# Nanobody substitutions against a Deinococci transcriptional regulatory protein

The target is a transcriptional regulatory protein from Deinococci, possibly a single domain of it.

Target sequence: MNAPTRVMLIEDDPGVLAVNQAMIADLPHFSVVGTAQGVGEGLELAVLLQPELLLVDVYLPDGTGLGLIRALRERGLRFEAIMITAANDLDTVQHALYEGVMDYLIKPFQQPRLHEALERYRQRQIVKAQPQPFTQARLDRLLGVRGQQRLPKGIDLTTLEQIQHLLQSTPRPLSADEVGEGVGVSRVTAWRYLEYLQQTGFVQLELTYGTVGRPVKRYRVQRGR

Starting nanobody, numbered sequentially along the chain: QVQLQESGGGLVQAGGSLRLSCAKSGRTSNIGVMGWFRQAPGKEREFVAAIFLRDGEANYADSVKGRFTILRDKGMNTAYLQMNSLEPEDTAVYYCAAYELALFRRPSKLFWGQGTQVTVSS

Modelled complex:
């Protein structure tokens, strides 16, 4: 396992710095190597510390976090950036995306949201470290093009995982009724989850033909998943 | 509370070598990184090299890669800058820097030495 990722925090409020530092402190794959309270200090420290990941606020007393990111890249530093800020207007978010930040966290946020962003960073670095040329699937994973991390309104992660587990542990295709009975939800609710899983490619639809009447829709884990 | 003392500067002919030293003293247990910057007359201070004291990982400015080496002693109280193949463009005041990693109730801080002159004649 490689050395911890070197993280630098840029935030003008010492209290916010302390909170953010504490959220990272117990993570074995990350180490906060420095903090700065402005653009000028950030520039100087980043060249000294050569961080791999910046957590940076948009507004700083002597400029913007996006300006800092641009200035560091012009100096040849290589890093990923996550914005952590109260700013939530469209123009600010669009400029951050244009500058290539990998995530944008709007304050106030809870620790799991920060950890999710950090885990996404880890997965990207693992993909990038593979010695093989990029396949389309590997590139999509690196760029985050698939929506597998975002759940539609009305889809609960706990229930989704229960349904996925049921389907993976059952050697035959299941109907929405059977899935609902298996995890304790209604047929309509189970159907909603199954349609989502079909859209994402986790399951495939199979029609079961009986004697007379309509075929029954059944779902099984898609081959190759 | 942290004091940095540079030494080893001087006059050297182009192509020559010098070794700078920077000793830290005072309350230094939280110093995690030491490095060197330089400033030529009329120019802005620029990064030269840095070393993480715990694991020995080093970083260099492109202009000095392959010619300069930063090292640390076993006790992690002294950083050295070995400068080989010196050029007149390396002429500057060299400043030692030390960075105190953030502690729970204390802010992080960057400390500077007073500088040592390096002059490379052609």

Every structure and binding outcome described here comes from computation rather than experiment.

## CDR2 and target Arg6

Problem: Step 1 makes F52R in CDR2 of the starting binder. What is the predicted effect?

Solution: It is strongly negative. Binder Phe52 rests against target Arg6, Val33 and Leu49, whereas arginine brings a positive charge close to Arg6, probably causing repulsion. Binder Glu57 also loses its salt bridge to Arg6, and Leu101 and Leu110 in CDR3 lose packing. The starting design remains the running best.

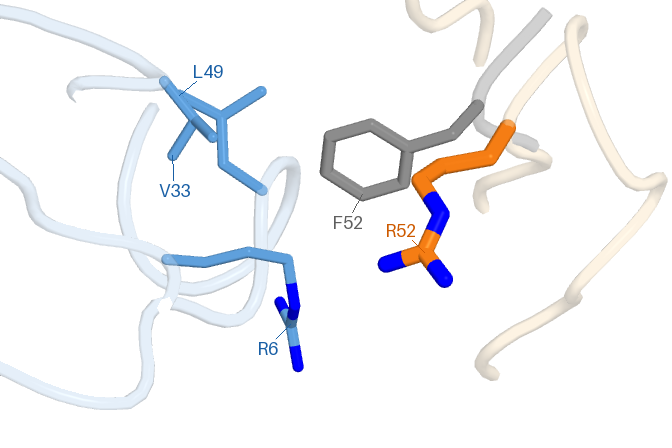
F52R is shown with target Arg6, Val33 and Leu49, with the old side chain gray, the new one orange and target residues blue. Dashes in these pictures mark polar contacts in a single prediction; the text goes by what most predictions agree on, which may be fewer bonds.

Problem: Step 2 tries F52Y at the same position. How does it compare?

Solution: It outperforms the starting design in silico. Tyrosine keeps the ring's contacts with target Arg6, Val33 and Leu49 and adds a hydrogen bond to the Leu49 backbone, the likely source of the gain. F52Y is carried forward in the new running best.

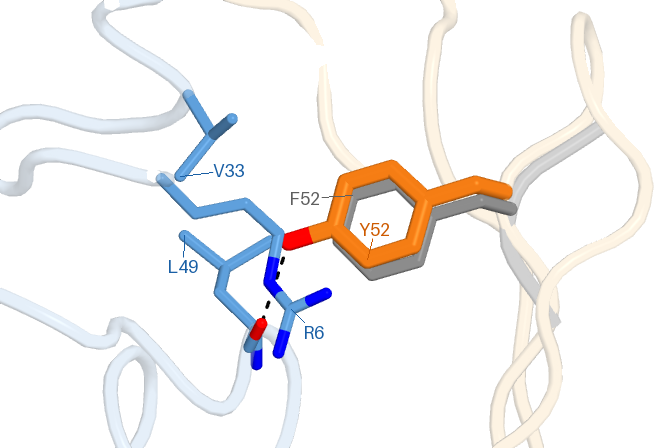
F52Y is shown with target Arg6, Val33 and Leu49.

## CDR3 and the target's helices

Problem: What does F104L, in CDR3, do in step 3?

Solution: It is predicted to be harmless, with no gain either. Neither side chain holds a steady contact with the target in this pose, which may be why the exchange matters so little. Phe104 stays.

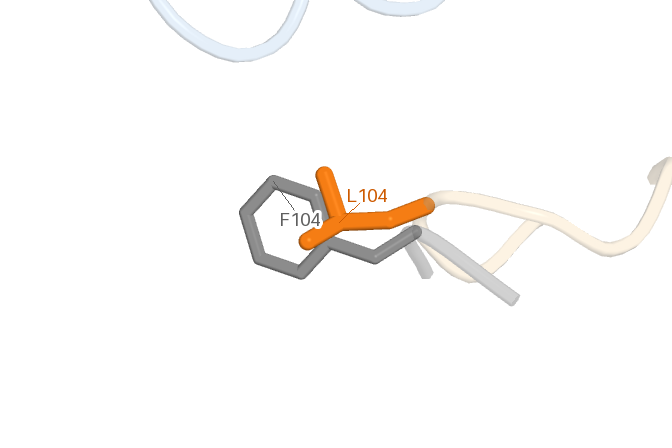
F104L is shown with no target residue near enough to draw.

Problem: Step 4 places L110R near the end of CDR3. How does it fare?

Solution: The calculation strongly disfavors it. Binder Leu110 lies against Glu44 and Leu45 on a target helix. Arginine might seem a good partner for the glutamate, but the variant yields no reliable pose, so its contacts cannot be read. Losing a nonpolar partner for Leu45 is a plausible cause. Leu110 is kept.

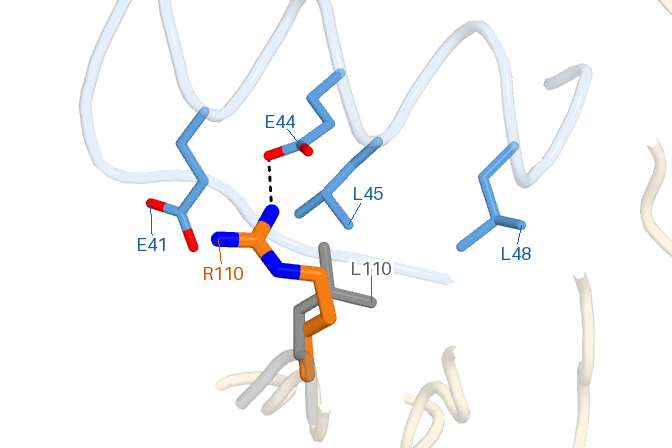
L110R is shown with target Glu41, Glu44, Leu45 and Leu48.

Problem: Step 5 makes Y99V in CDR3. What follows?

Solution: A predicted gain follows. Binder Tyr99 contacts target Gly34, Leu45 and Leu49 and hydrogen-bonds to the Thr35 backbone. Valine gives up Gly34 and that bond, but meets Leu45, Leu48 and Leu49 together.

The surroundings shift too. Binder Phe37 gains target Glu44 and Val47, and binder Ala97 reaches Leu48, while binder Tyr52 and Leu101 leave target Val33. The smaller, nonpolar side chain may let the nanobody settle more snugly on the leucine-rich helix. The running best becomes F52Y/Y99V.

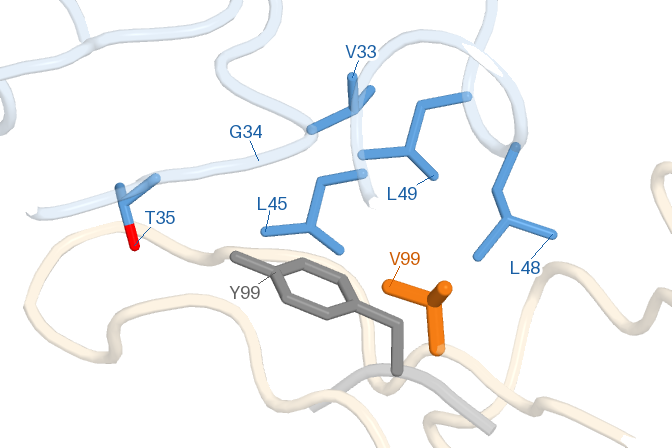
Y99V is shown with target Gly34, Thr35, Leu45, Leu48 and Leu49.

Problem: How does P107I, in CDR3, affect the running best in step 6?

Solution: The predicted effect is neutral. Binder Pro107 only grazes target Gln21 and Thr35, while isoleucine packs against Leu17. Binder Leu103 and Arg105 gain contacts, but Phe37, Phe104 and Leu110 lose some, so the changes may cancel. The substitution is not kept.

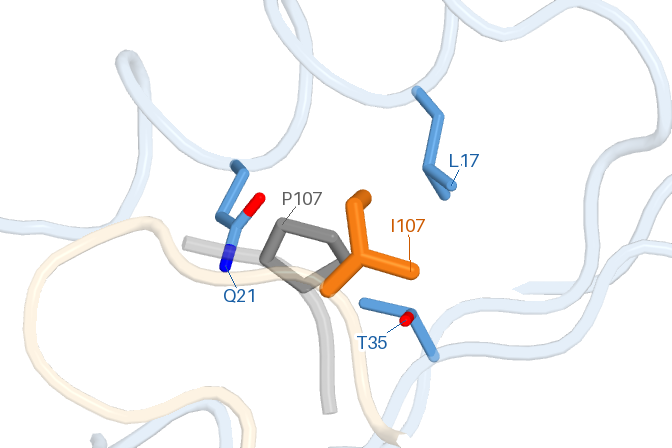
P107I is shown with target Leu17, Gln21 and Thr35.

Problem: Step 7 tests L110A. What does the calculation make of it?

Solution: The variant underperforms the running best. Leucine packs against target Leu45, which alanine hardly reaches. Binder Phe37 and Trp112 also lose target Glu44, and binder Ser108 loses a hydrogen bond to Thr35. Together with L110R, this suggests that the position needs both size and nonpolar character. Leu110 stays.

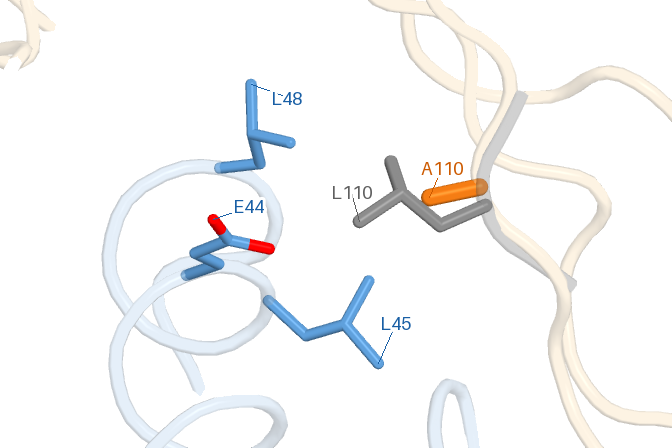
L110A is shown with target Glu44, Leu45 and Leu48.

## The loops around target residues 32 to 35

Problem: Step 8 introduces S108G in CDR3. What is the outcome?

Solution: It is a predicted loss. Binder Ser108 sits against target Gly34 and hydrogen-bonds with both the backbone and side chain of Thr35. Glycine, lacking the hydroxyl, only brushes Thr35. Binder Ala97 also leaves target Leu48, and binder Phe104 loses its backbone bond to Gln21. Serine appears to anchor the loop, and it is retained.

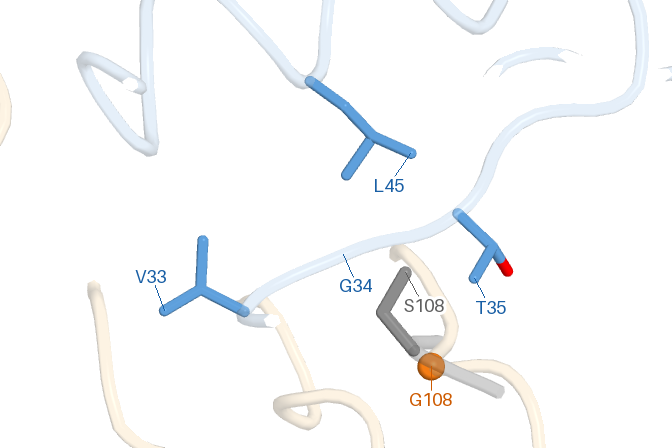
S108G is shown with target Val33, Gly34, Thr35 and Leu45.

Problem: In step 9, Y52W changes the ring in CDR2. How does it compare?

Solution: The two are about level in silico. Tryptophan keeps tyrosine's packing on target Arg6 and Leu49 and the hydrogen bond to the Leu49 backbone. It also reaches target Val33, and binder Asp55 forms a salt bridge with Arg6, yet these additions bring no evident benefit. Either ring with a hydrogen-bond donor seems to serve. Tyr52 stays.

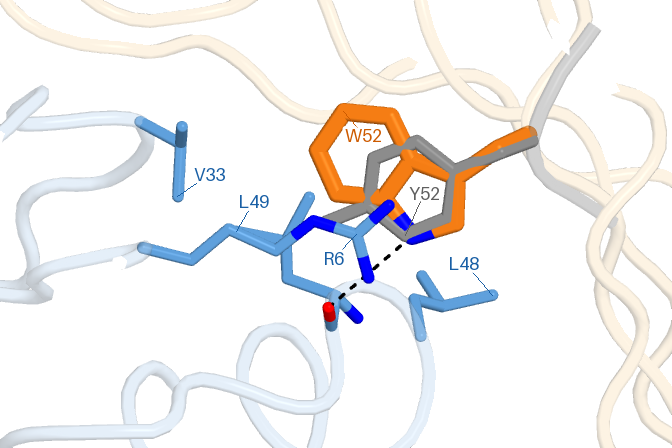
Y52W is shown with target Arg6, Val33, Leu48 and Leu49.

Problem: What does S108R do in step 10?

Solution: It is predicted to be very harmful. Serine fits closely against target Gly34 and Thr35, but with arginine no dependable pose emerges. The long, charged side chain probably cannot fit there or reproduce serine's short-range hydrogen bonds, which glycine also fails to supply. The running best is unchanged.

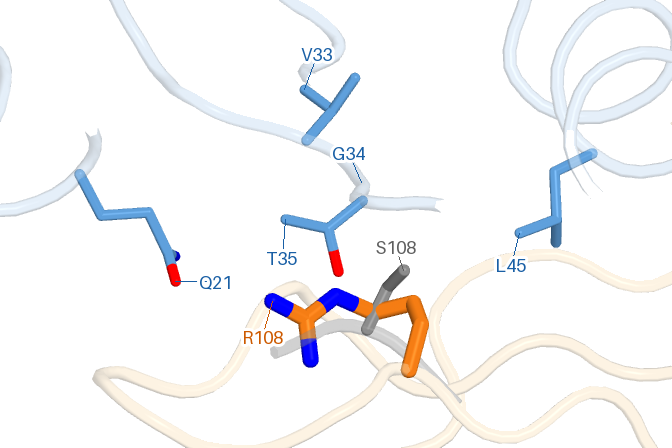
S108R is shown with target Gln21, Val33, Gly34, Thr35 and Leu45.

Problem: Step 11 makes F104N in CDR3. What is its effect?

Solution: The calculation shows no real preference. In the current pose, binder Phe104 touches target Ala25 and hydrogen-bonds to Gln21 through its backbone. Asparagine keeps both, adds packing on Ser31 and Val32, and hydrogen-bonds to the Val32 backbone. The extra contacts do not explain the flat result, though polar groups pay a price for shedding water. Phe104 stays.

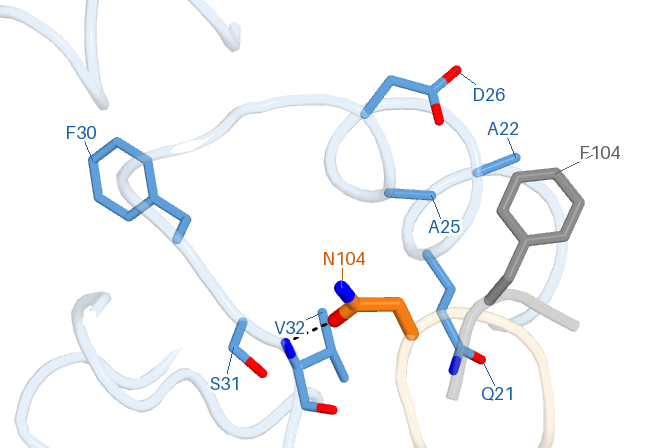
F104N is shown with target Gln21, Ala25, Ser31 and Val32.

Problem: How does A102W, in CDR3, fare in step 12?

Solution: It brings a large predicted loss. Binder Ala102 nestles against target Val32, Val33 and Gly34, with a backbone-to-backbone hydrogen bond to Val33. Tryptophan holds no steady contact, suggesting that it is too bulky and displaces the loop. Binder Pro107 and Ser108 pick up contacts, while Phe37, Ala97 and Phe104 lose some. Ala102 is kept.

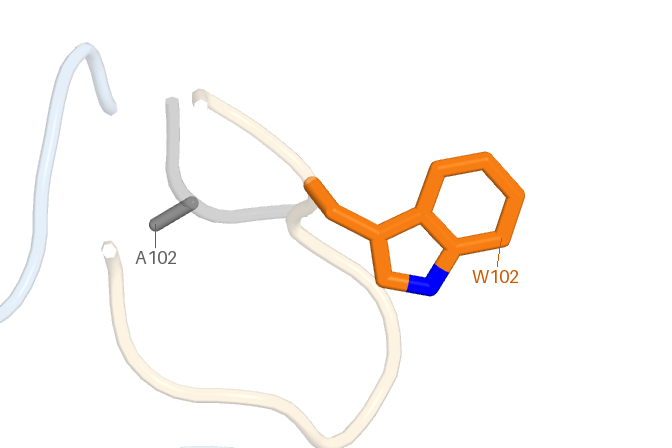
A102W is shown with the old binder laid onto the new pose and no target residue near enough to draw.

## Binder alanines facing target Leu48 and Val33

Problem: Step 13 makes A97L at the base of CDR3. What happens?

Solution: The predicted effect is negative. Alanine packs against target Leu48, but leucine, despite its greater reach, makes only glancing contact. Binder Phe104 also loses its backbone bond to target Gln21. The added bulk may disturb how the loop sits. Ala97 remains.

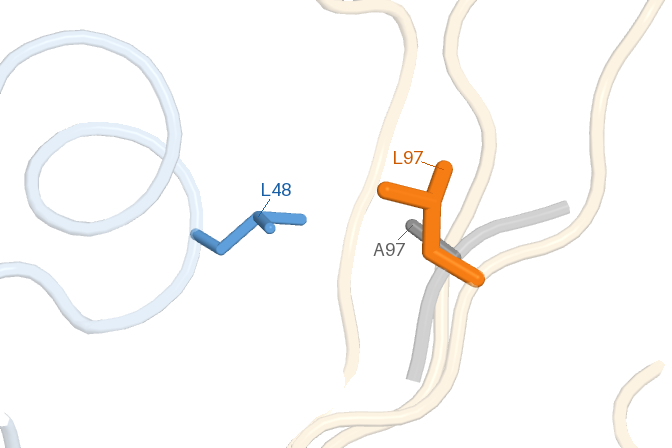
A97L is shown with target Leu48.

Problem: Step 14 tries A102G. How does the variant perform?

Solution: It underperforms by a wide margin in silico. Glycine keeps neither alanine's packing on target residues 32 to 34 nor its backbone bond to target Val33. Binder Arg105 and Ser108 find new contacts, but Phe104 and Arg106 lose their backbone bonds to target Gln21. Since tryptophan also loses this site, alanine's methyl group probably fills a tight space while restraining the loop. Ala102 stays.

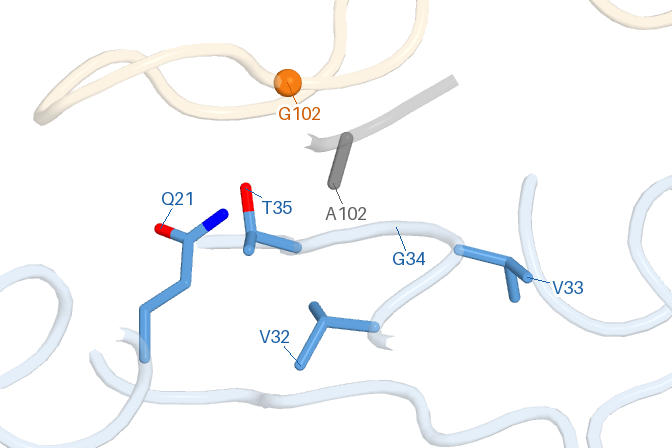
A102G is shown with target Gln21, Val32, Val33 and Gly34.

Problem: What is the effect of A50I, in CDR2, in step 15?

Solution: It is heavily disfavored by the calculation. Binder Ala50 touches target Leu48, and the isoleucine variant cannot be placed with confidence. Crowding is a reasonable inference, since binder Val33, Phe37 and Phe47 already surround that leucine. The substitution is dropped.

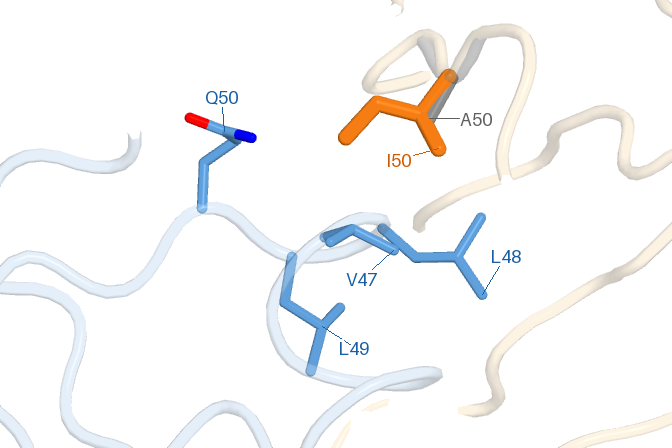
A50I is shown laid onto the earlier design's pose, with target Val47, Leu48, Leu49 and Gln50.

## What this target wants from a binder

The best design overall is F52Y/Y99V. It far outperforms the starting nanobody in silico, and its interface is predicted with confidence.

Final sequence: QVQLQESGGGLVQAGGSLRLSCAKSGRTSNIGVMGWFRQAPGKEREFVAAIYLRDGEANYADSVKGRFTILRDKGMNTAYLQMNSLEPEDTAVYYCAAVELALFRRPSKLFWGQGTQVTVSS

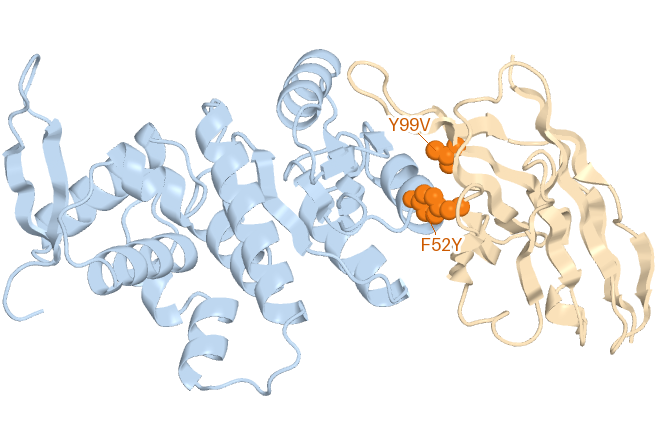
The final complex is shown with the target pale blue, the binder pale orange and the side chains that differ from the start as orange spheres.

The predictions favor a close nonpolar fit around target Leu45, Val47, Leu48 and Leu49. Binder Val33, Phe37 and Phe47 contribute to it, although none was varied. Valine is preferred over tyrosine at binder position 99, alanine over larger side chains at 50 and 97, and leucine over alanine or arginine at 110.

Beside target Arg6 and Leu49, the calculation favors an aromatic hydrogen-bond donor at binder position 52, either tyrosine or tryptophan. The modelled salt bridges, binder Glu57 to target Arg6 and binder Arg45 to target Glu44, are not tested directly.

Along target residues 32 to 35, the predictions favor small, specific side chains: Ala102 for its close fit and Ser108 for its hydrogen bonds to Thr35. Binder positions 104 and 107 tolerate the substitutions tried, and new contacts there bring no predicted gain.

The changes to avoid, on these predictions, are arginine at binder positions 52, 108 or 110, extra bulk at 50, 97 or 102, and trimming the side chains at 102, 108 or 110.